# Editing a Nanobody Against a TfoX N-Terminal Domain

The surface this nanobody covers is a set of β-strands and neighbouring loops, where exposed aromatic side chains lie among polar and charged ones. It belongs to a TfoX N-terminal domain-containing protein from a Gemmatimonadota bacterium. All structures and binding outcomes here are computed predictions, with no experimental measurements behind them.

Target: MGFLCLRVEEQFFATCDHRTGELMVKLPRERVQELIDGGSAHPFAPSGQVFREWALVPERDEQRWAGLMAEARSFMEGT

Starting nanobody: QVQLQESGGGLVQPGGSLRLSCAASGSSIRGYWLGWYRQPPGKQREWVATISNVGDILYADSVKGRFAISRDNAKNTVYLQMNDLKPEDTAVYYCNAQYFHTKSWGQGTQVTVSS

Co-folded model of the target and the binder:
């Protein structure tokens, strides 16, 4: 899974699935909706109920993930 | 591979309380999304509550205000505190652990609310 996945595992606001390369990240509700509407993330709804501050990002991309992780860090530090 | 075992079910009168526990083994529950489901007699399994890996919680409307889900990662355990129990809460209660698209289930514990 490489360096990026290891960095994700050090953060409690994000998780990387090493088998699939998917990222789960905690972001502001509005940002999550933007990503979903733009087609770059899916809602996470383990029971059919959507957790609005969590985005499932299916495509591995080091630059995109780094940006999302920085956003998530800012969100957690401001809350 | 996480394995789950529920406990704490039983027979209780309406208005009573029970606390369910779900002990996990084989893997830490850290990073897992944990939940409780229930299957009433003759009905399909239905969702009750979910707690995220960081403590975000959602409840089914039918239990909101009466039930409380919690987790203790150090004890590798998830709990369901059930208060003000009603006959319609009678069901087999199942613990669930989810990691992305992979789900693990316990064997269930019976809760019976009867006057």
């Amino acid at each position: 899974m490489g360096f990026l996945c290891l960095r994700v595992e050090e953060q409690f606001f994000a998780t990387c699935d090493h088998r699939t390369g998917e990222l789960m990240v905690k972001l502001p509700r509005e940002r999550v909706q933007e990503l979903i509407d733009g087609g770059s993330a899916h809602p996470f709804a383990p029971s059919g109920q959507v957790f609005r501050e969590w985005a499932l990002v299916p495509e591995r991309d080091e630059q995109r993930w780094a940006g999302l992780m920085a956003e998530a860090r800012s969100f957690m530090e401001g809350t | 591979q996480v394995q789950l075992q529920e406990s704490g079910g039983g027979l209780v009168q309406p208005g009573g309380s029970l606390r369910l526990s779900c002990a996990a083994s084989g893997s830490s529950i850290r990073g897992y999304w944990l939940g409780w489901y229930r299957q009433p007699p003759g009905k399909q399994r239905e969702w009750v509550a979910t707690i995220s890996n960081v403590g975000d919680i959602l409840y089914a409307d039918s239990v909101k205000g009466r039930f409380a889900i919690s987790r203790d990662n150090a004890k590798n355990t998830v709990y369901l505190q059930m208060n003000d129990l009603k006959p319609e809460d009678t069901a087999v209660y199942y613990c669930n652990a989810q990691y992305f698209h992979t789900k693990s289930w316990g064997q269930g514990t019976q809760v019976t609310v009867s006057s």

Numbering runs sequentially along each chain and follows no antibody scheme. Each candidate is compared with the parent sequence, the best design so far, and its edits are kept only if it does better.

## H101K and T102E

In the binder's CDR3, H101 hydrogen-bonds to target E22, and T102 to target R19. If the binder undergoes H101K and T102E, its complex is predicted to form far less readily.

No reliable binding arrangement emerges. Each new charge is opposite to that of the old partner, but complementary charges may achieve little if longer side chains do not fit.

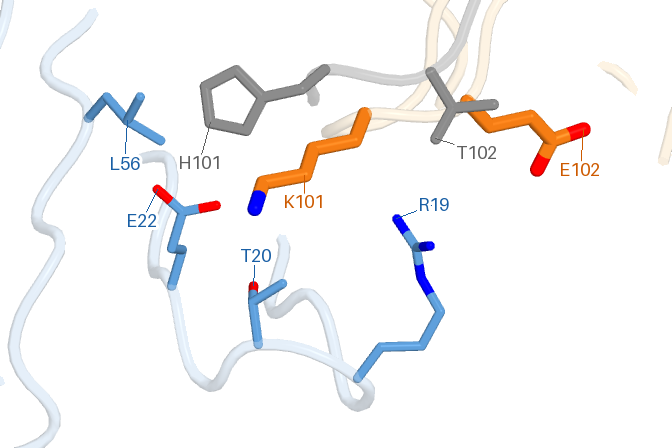
H101K and T102E laid onto the parent's pose near target R19 and E22, with old side chains gray, new ones orange and target residues blue. In every panel, a dashed line is a polar contact in that particular model; the discussion ignores those that don't recur across predictions.

## W33F and Y99F

W33 in CDR1 rests against target F44, F51 and W54. Y99 in CDR3 touches target T15 and D17 and hydrogen-bonds to the C16 backbone. All told, the W33F/Y99F variant is predicted to bind more strongly, and it becomes the parent sequence.

F33 keeps the aromatic partners and adds target P46, while F99 loses only the hydrogen bond. Binder S52 now meets F51 and W54, and binder R30 bonds to the target's Q11 backbone. Smaller rings may let the binder settle closer, though neither edit can be credited alone.

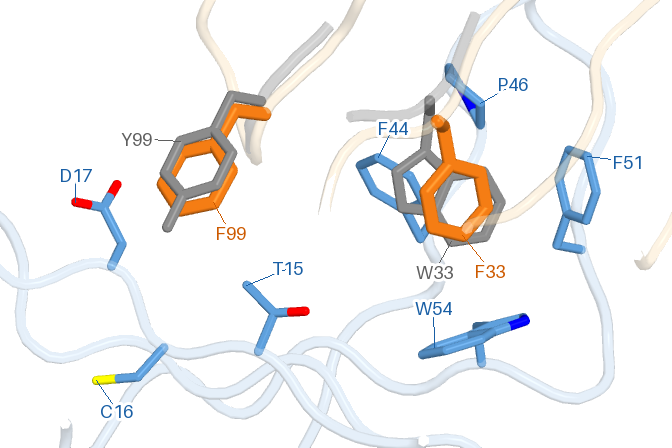
W33F and Y99F with target T15, C16, D17, F44, P46, F51 and W54.

## N53M and F100N

N53 in CDR2 touches target W54 and hydrogen-bonds to the F12 backbone. F100 in CDR3 lies across target T15, C16, D17, E22, L23, M24 and L56. Carrying N53M and F100N, the binder is expected to bind far worse than the parent sequence.

M53 touches T15 and W54. N100 hydrogen-bonds to target T20 and E22 but keeps only D17 and M24 as packing partners. A small amide is probably a poor substitute for a broad, buried ring.

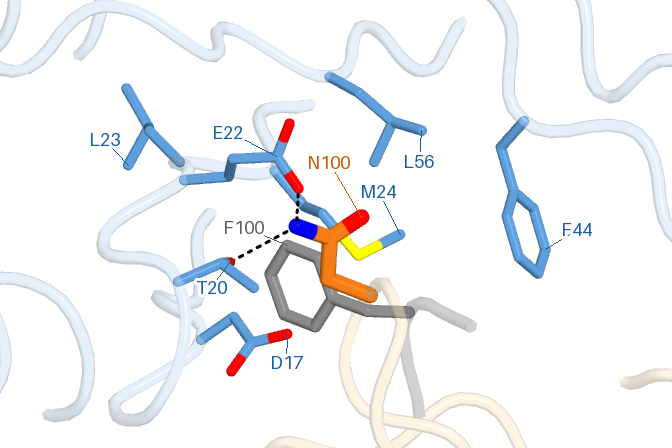
F100N with target D17, T20, E22, L23, M24, F44 and L56.

## R30K and L58S

R30 in CDR1 hydrogen-bonds to the target backbone at E9 and Q11, and L58 in CDR2 leans on target Q49 and F51. In the model, R30K with L58S appears to impair binding severely.

The binder has no dependable placement. Lysine keeps the charge but lacks arginine's forked hydrogen-bonding group, and serine may be too short to cover F51.

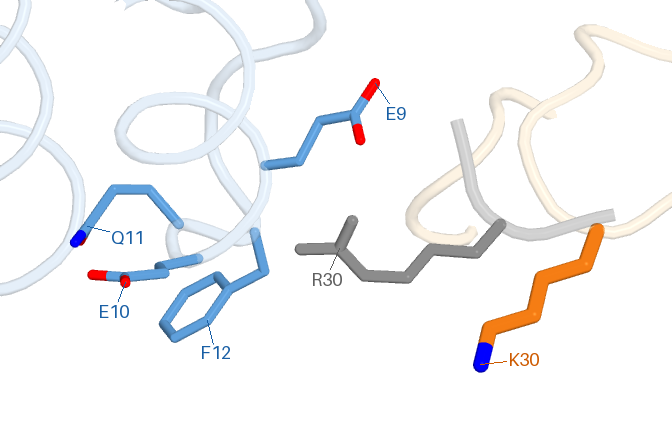
R30K beside target E9, E10, Q11 and F12.

## F33L and V54E

Binder F33 sits among target F44, P46, F51 and W54, while V54 in CDR2 contacts target F12, K26 and W54. With F33L and V54E, the complex is predicted to form much less readily.

Its geometry is uncertain. Leucine gives up a flat ring, and glutamate might pay more for burial beside aromatics than it recovers from K26.

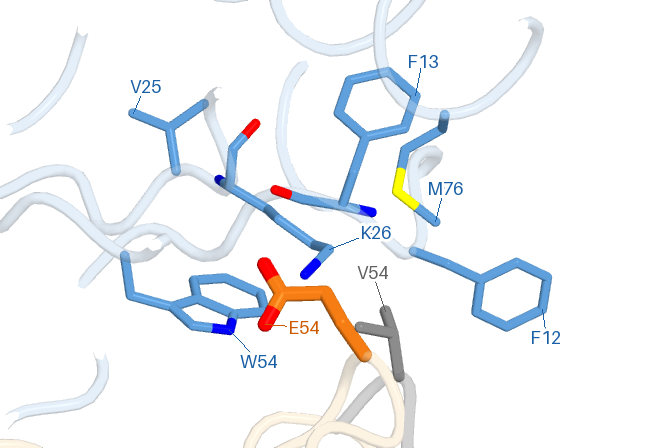
V54E laid onto the parent's pose near target F12, K26, W54 and M76.

## F99K and F100N

Binder F99 touches target T15 and D17, and F100 covers the adjoining strand surface. Overall, the F99K/F100N variant is computed to bind far more weakly.

No convincing complex results. Lysine could in principle pair with D17, but removing both rings probably strips CDR3 of its main packing surface.

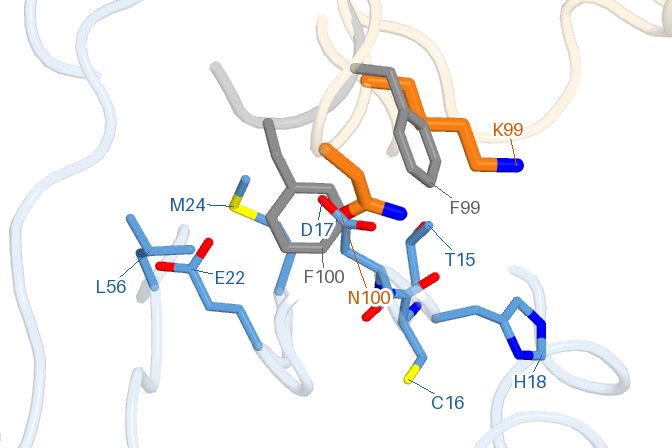
F99K and F100N laid onto the parent's pose near target T15, D17, E22, M24 and L56.

## G31S and D56S

G31 in CDR1 only grazes target T15. D56 in CDR2 forms a salt bridge with target K26, hydrogen-bonds to W54 and touches F51, though it lies near the like-charged E53. Bearing G31S and D56S, the binder is predicted to bind much worse than the parent sequence.

The model cannot place it reliably. Losing aspartate's interactions may matter, or the loop may need glycine's flexibility.

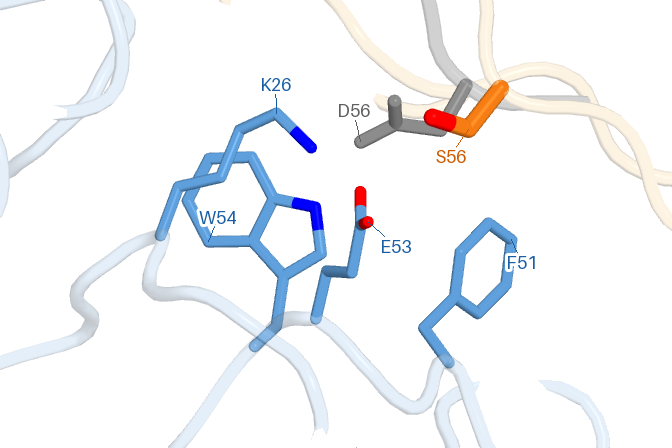
D56S with target K26, F51, E53 and W54.

## F33G and K103F

Binder F33 occupies the target's aromatic cluster, while K103 in CDR3 just brushes target P46. F33G with K103F appears, by prediction, to weaken binding greatly.

Again the arrangement is unresolved. Glycine probably leaves a gap that a ring at the interface's edge cannot make up for.

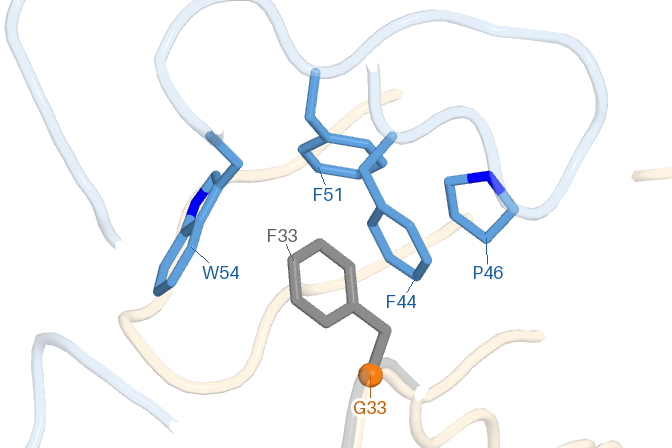
F33G laid onto the parent's pose near target F44, P46, F51 and W54.

## Q98V and F100M

Q98 in CDR3 lies against target F44 and P46, and F100 spans the strands. If the binder takes Q98V and F100M, the modelled complex forms less readily.

V98 loses F44. M100 retains D17, E22, M24 and L56 but loses T15, C16 and L23. Methionine seems to preserve some of the hydrophobic fit without matching the ring's breadth.

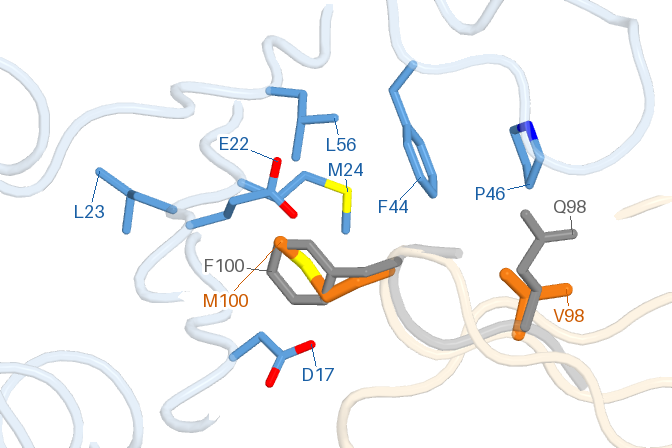
F100M and Q98V with target D17, E22, M24, F44, P46 and L56.

## S52I and F100Y

S52 in CDR2 meets target F51 and W54, while F100 nestles by target C16 and L23. Taken together, the S52I/F100Y variant is expected to bind far more weakly.

No trustworthy pose is found. Both edits add bulk, so either the branched isoleucine or the tyrosine hydroxyl could crowd a close fit.

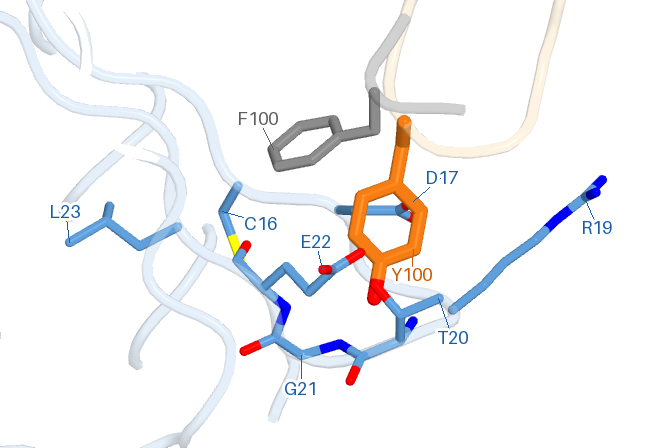
F100Y laid onto the parent's pose near target C16, D17, E22 and L23.

## S52P and L58Q

Binder S52 and L58 both touch target F51, with S52 also meeting W54 and L58 meeting Q49. Carrying S52P and L58Q, the binder is predicted to bind better, and this candidate becomes the parent sequence.

Both positions keep their partners, and Q58 adds a hydrogen bond to the target's V50 backbone. Binder F33 reaches target M24, V54 reaches M76, and K103 bonds to the P46 backbone. Proline may steady CDR2 while glutamine anchors it. The salt bridge from binder D56 to K26 disappears, so it seems dispensable.

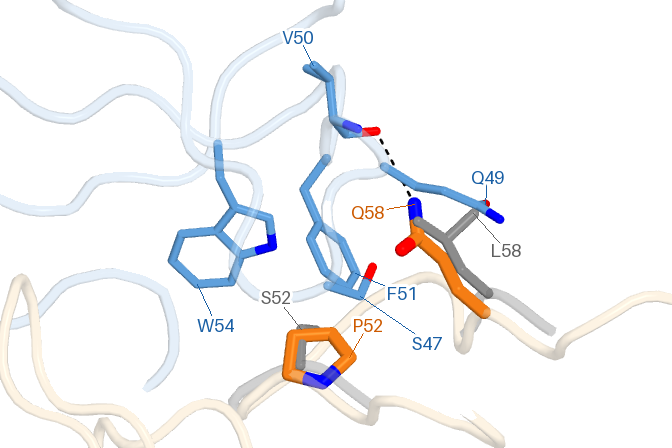
L58Q and S52P with target S47, Q49, V50, F51 and W54.

## F33W and G55I

Binder F33 now contacts target M24 as well as the aromatic cluster, and G55 in CDR2 skims target K26. In the prediction, F33W with G55I appears to impair binding sharply.

W33 loses M24. I55 touches target F12, K26 and M76, while binder V54 loses K26, W54 and M76, even as D56 regains its salt bridge. Isoleucine may displace its neighbour, though the larger ring could also contribute.

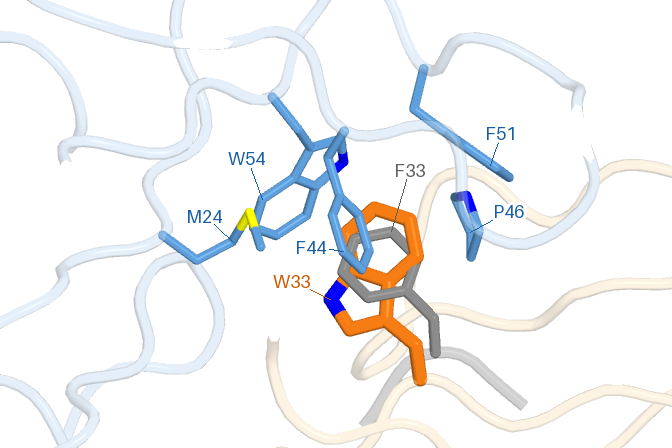
F33W with target M24, F44, P46, F51 and W54.

## P52S and Q58K

Binder P52 rests on target F51 and W54, and Q58 touches Q49 and F51 while bonding to the V50 backbone. Given P52S and Q58K, the complex is computed to form far less readily.

S52 hardly reaches the rings. K58 keeps the backbone bond and F51 but loses Q49, and the binder's contacts with M24 and M76 vanish. Looser CDR2 packing is a plausible cause, which the returning D56 salt bridge does not offset.

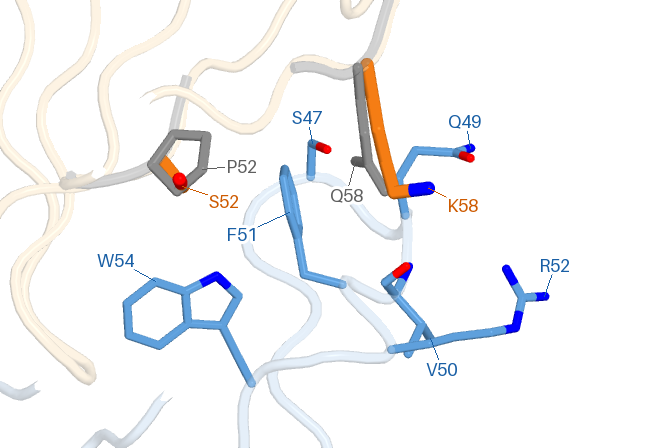
Q58K and P52S with target Q49, V50, F51 and W54.

## T50F and N53M

In CDR2, T50 touches target F51, and N53 hydrogen-bonds to the target's F12 backbone. On balance, the T50F/N53M variant is predicted to bind more strongly, and it becomes the parent sequence.

F50 extends over target P46, S47 and F51, and M53 lies along A14, T15 and W54. Binder Q58 gains a bond to the Q49 backbone. Wider nonpolar coverage probably outweighs the lost F12 bond. Since N53M is tolerated here, F100N looks the likelier cause of their earlier joint loss.

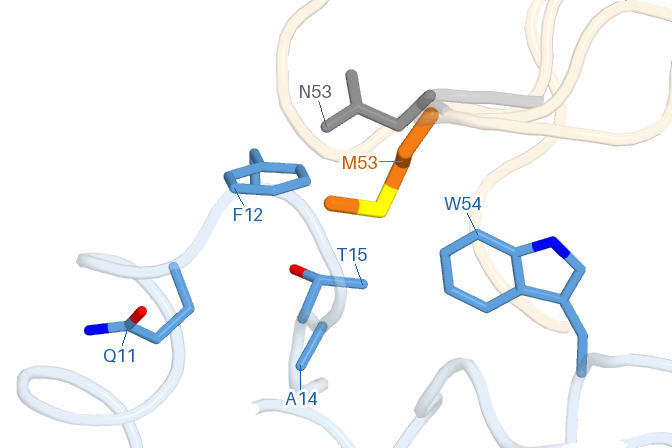
N53M with target F12, A14, T15 and W54.

## G31L and F50R

Binder G31 lightly touches target T15, and F50 covers target P46, S47 and F51. With G31L and F50R, the binder is expected to bind far worse than the parent sequence.

L31 meets target E9, which binder R30 stops packing against. R50 keeps P46 and F51 and hydrogen-bonds to S47. The contacts alone hardly explain so large a drop; burying a charge or losing glycine may be responsible.

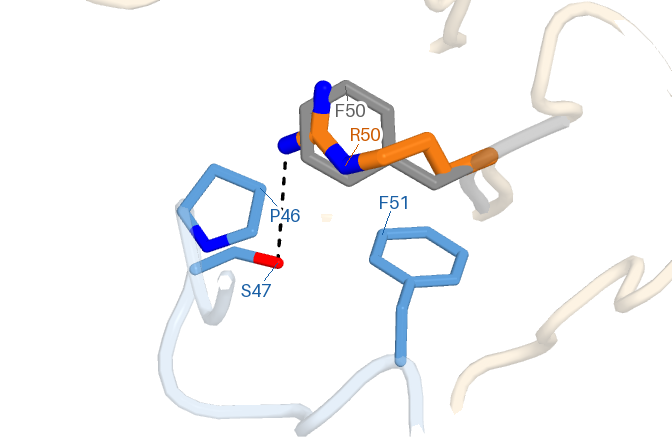
F50R with target P46, S47 and F51.

## V54R and H101R

Binder V54 is surrounded by target F12, F13, K26, W54 and M76, and H101 hydrogen-bonds to target E22. V54R with H101R appears to reduce predicted binding.

R101 makes a salt bridge with E22, but R54 retains only K26 and M76. Leaving the aromatics and placing a positive charge beside lysine probably cost more than the bridge returns.

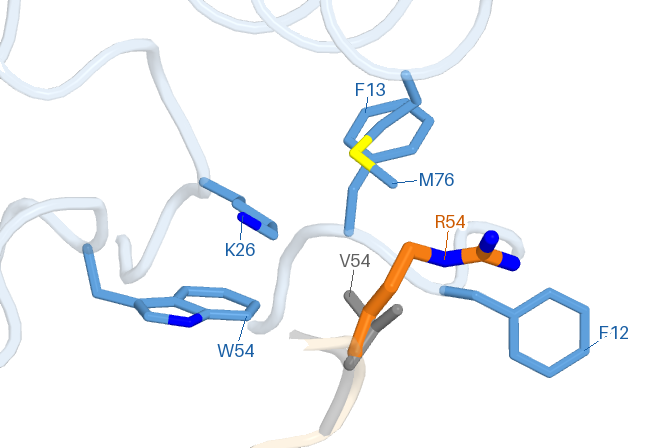
V54R with target F12, F13, K26, W54 and M76.

## What this target wants from a binder

The best design carries W33F, T50F, S52P, N53M, L58Q and Y99F. It is predicted to bind far better than the starting nanobody, with a confidently modelled interface.

Best design: QVQLQESGGGLVQPGGSLRLSCAASGSSIRGYFLGWYRQPPGKQREWVAFIPMVGDIQYADSVKGRFAISRDNAKNTVYLQMNDLKPEDTAVYYCNAQFFHTKSWGQGTQVTVSS

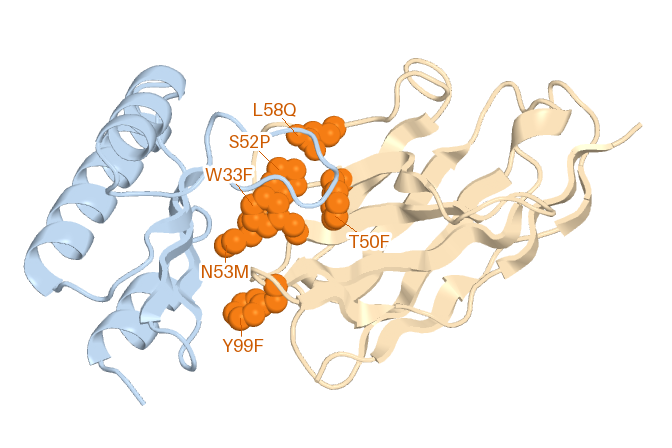
The whole final complex, with the target pale blue, the binder pale orange and side chains changed from the start as orange spheres.

Because edits came in pairs, preferences at single positions are inferences. The predictions favor closely fitted nonpolar side chains over the target's F44, P46, F51 and W54 patch: phenylalanine at binder positions 33 and 50, proline at 52 and methionine at 53. Compact valine at 54 suits the site around target F12, F13 and M76. On the strands, phenylalanine is favored at 99 and especially at 100, where every candidate with a replacement fares worse.

Around this core, the predictions favor hydrogen-bonding side chains: binder R30, Q58 and K103 to the target backbone, and H101 to target E22. They argue against shrinking the rings at 33 and 100, replacing the glycines at 31 and 55, and putting charges at 50 or 54. No candidate that offers a new charge pair improves predicted binding, so shape and packing appear the better guide on this surface.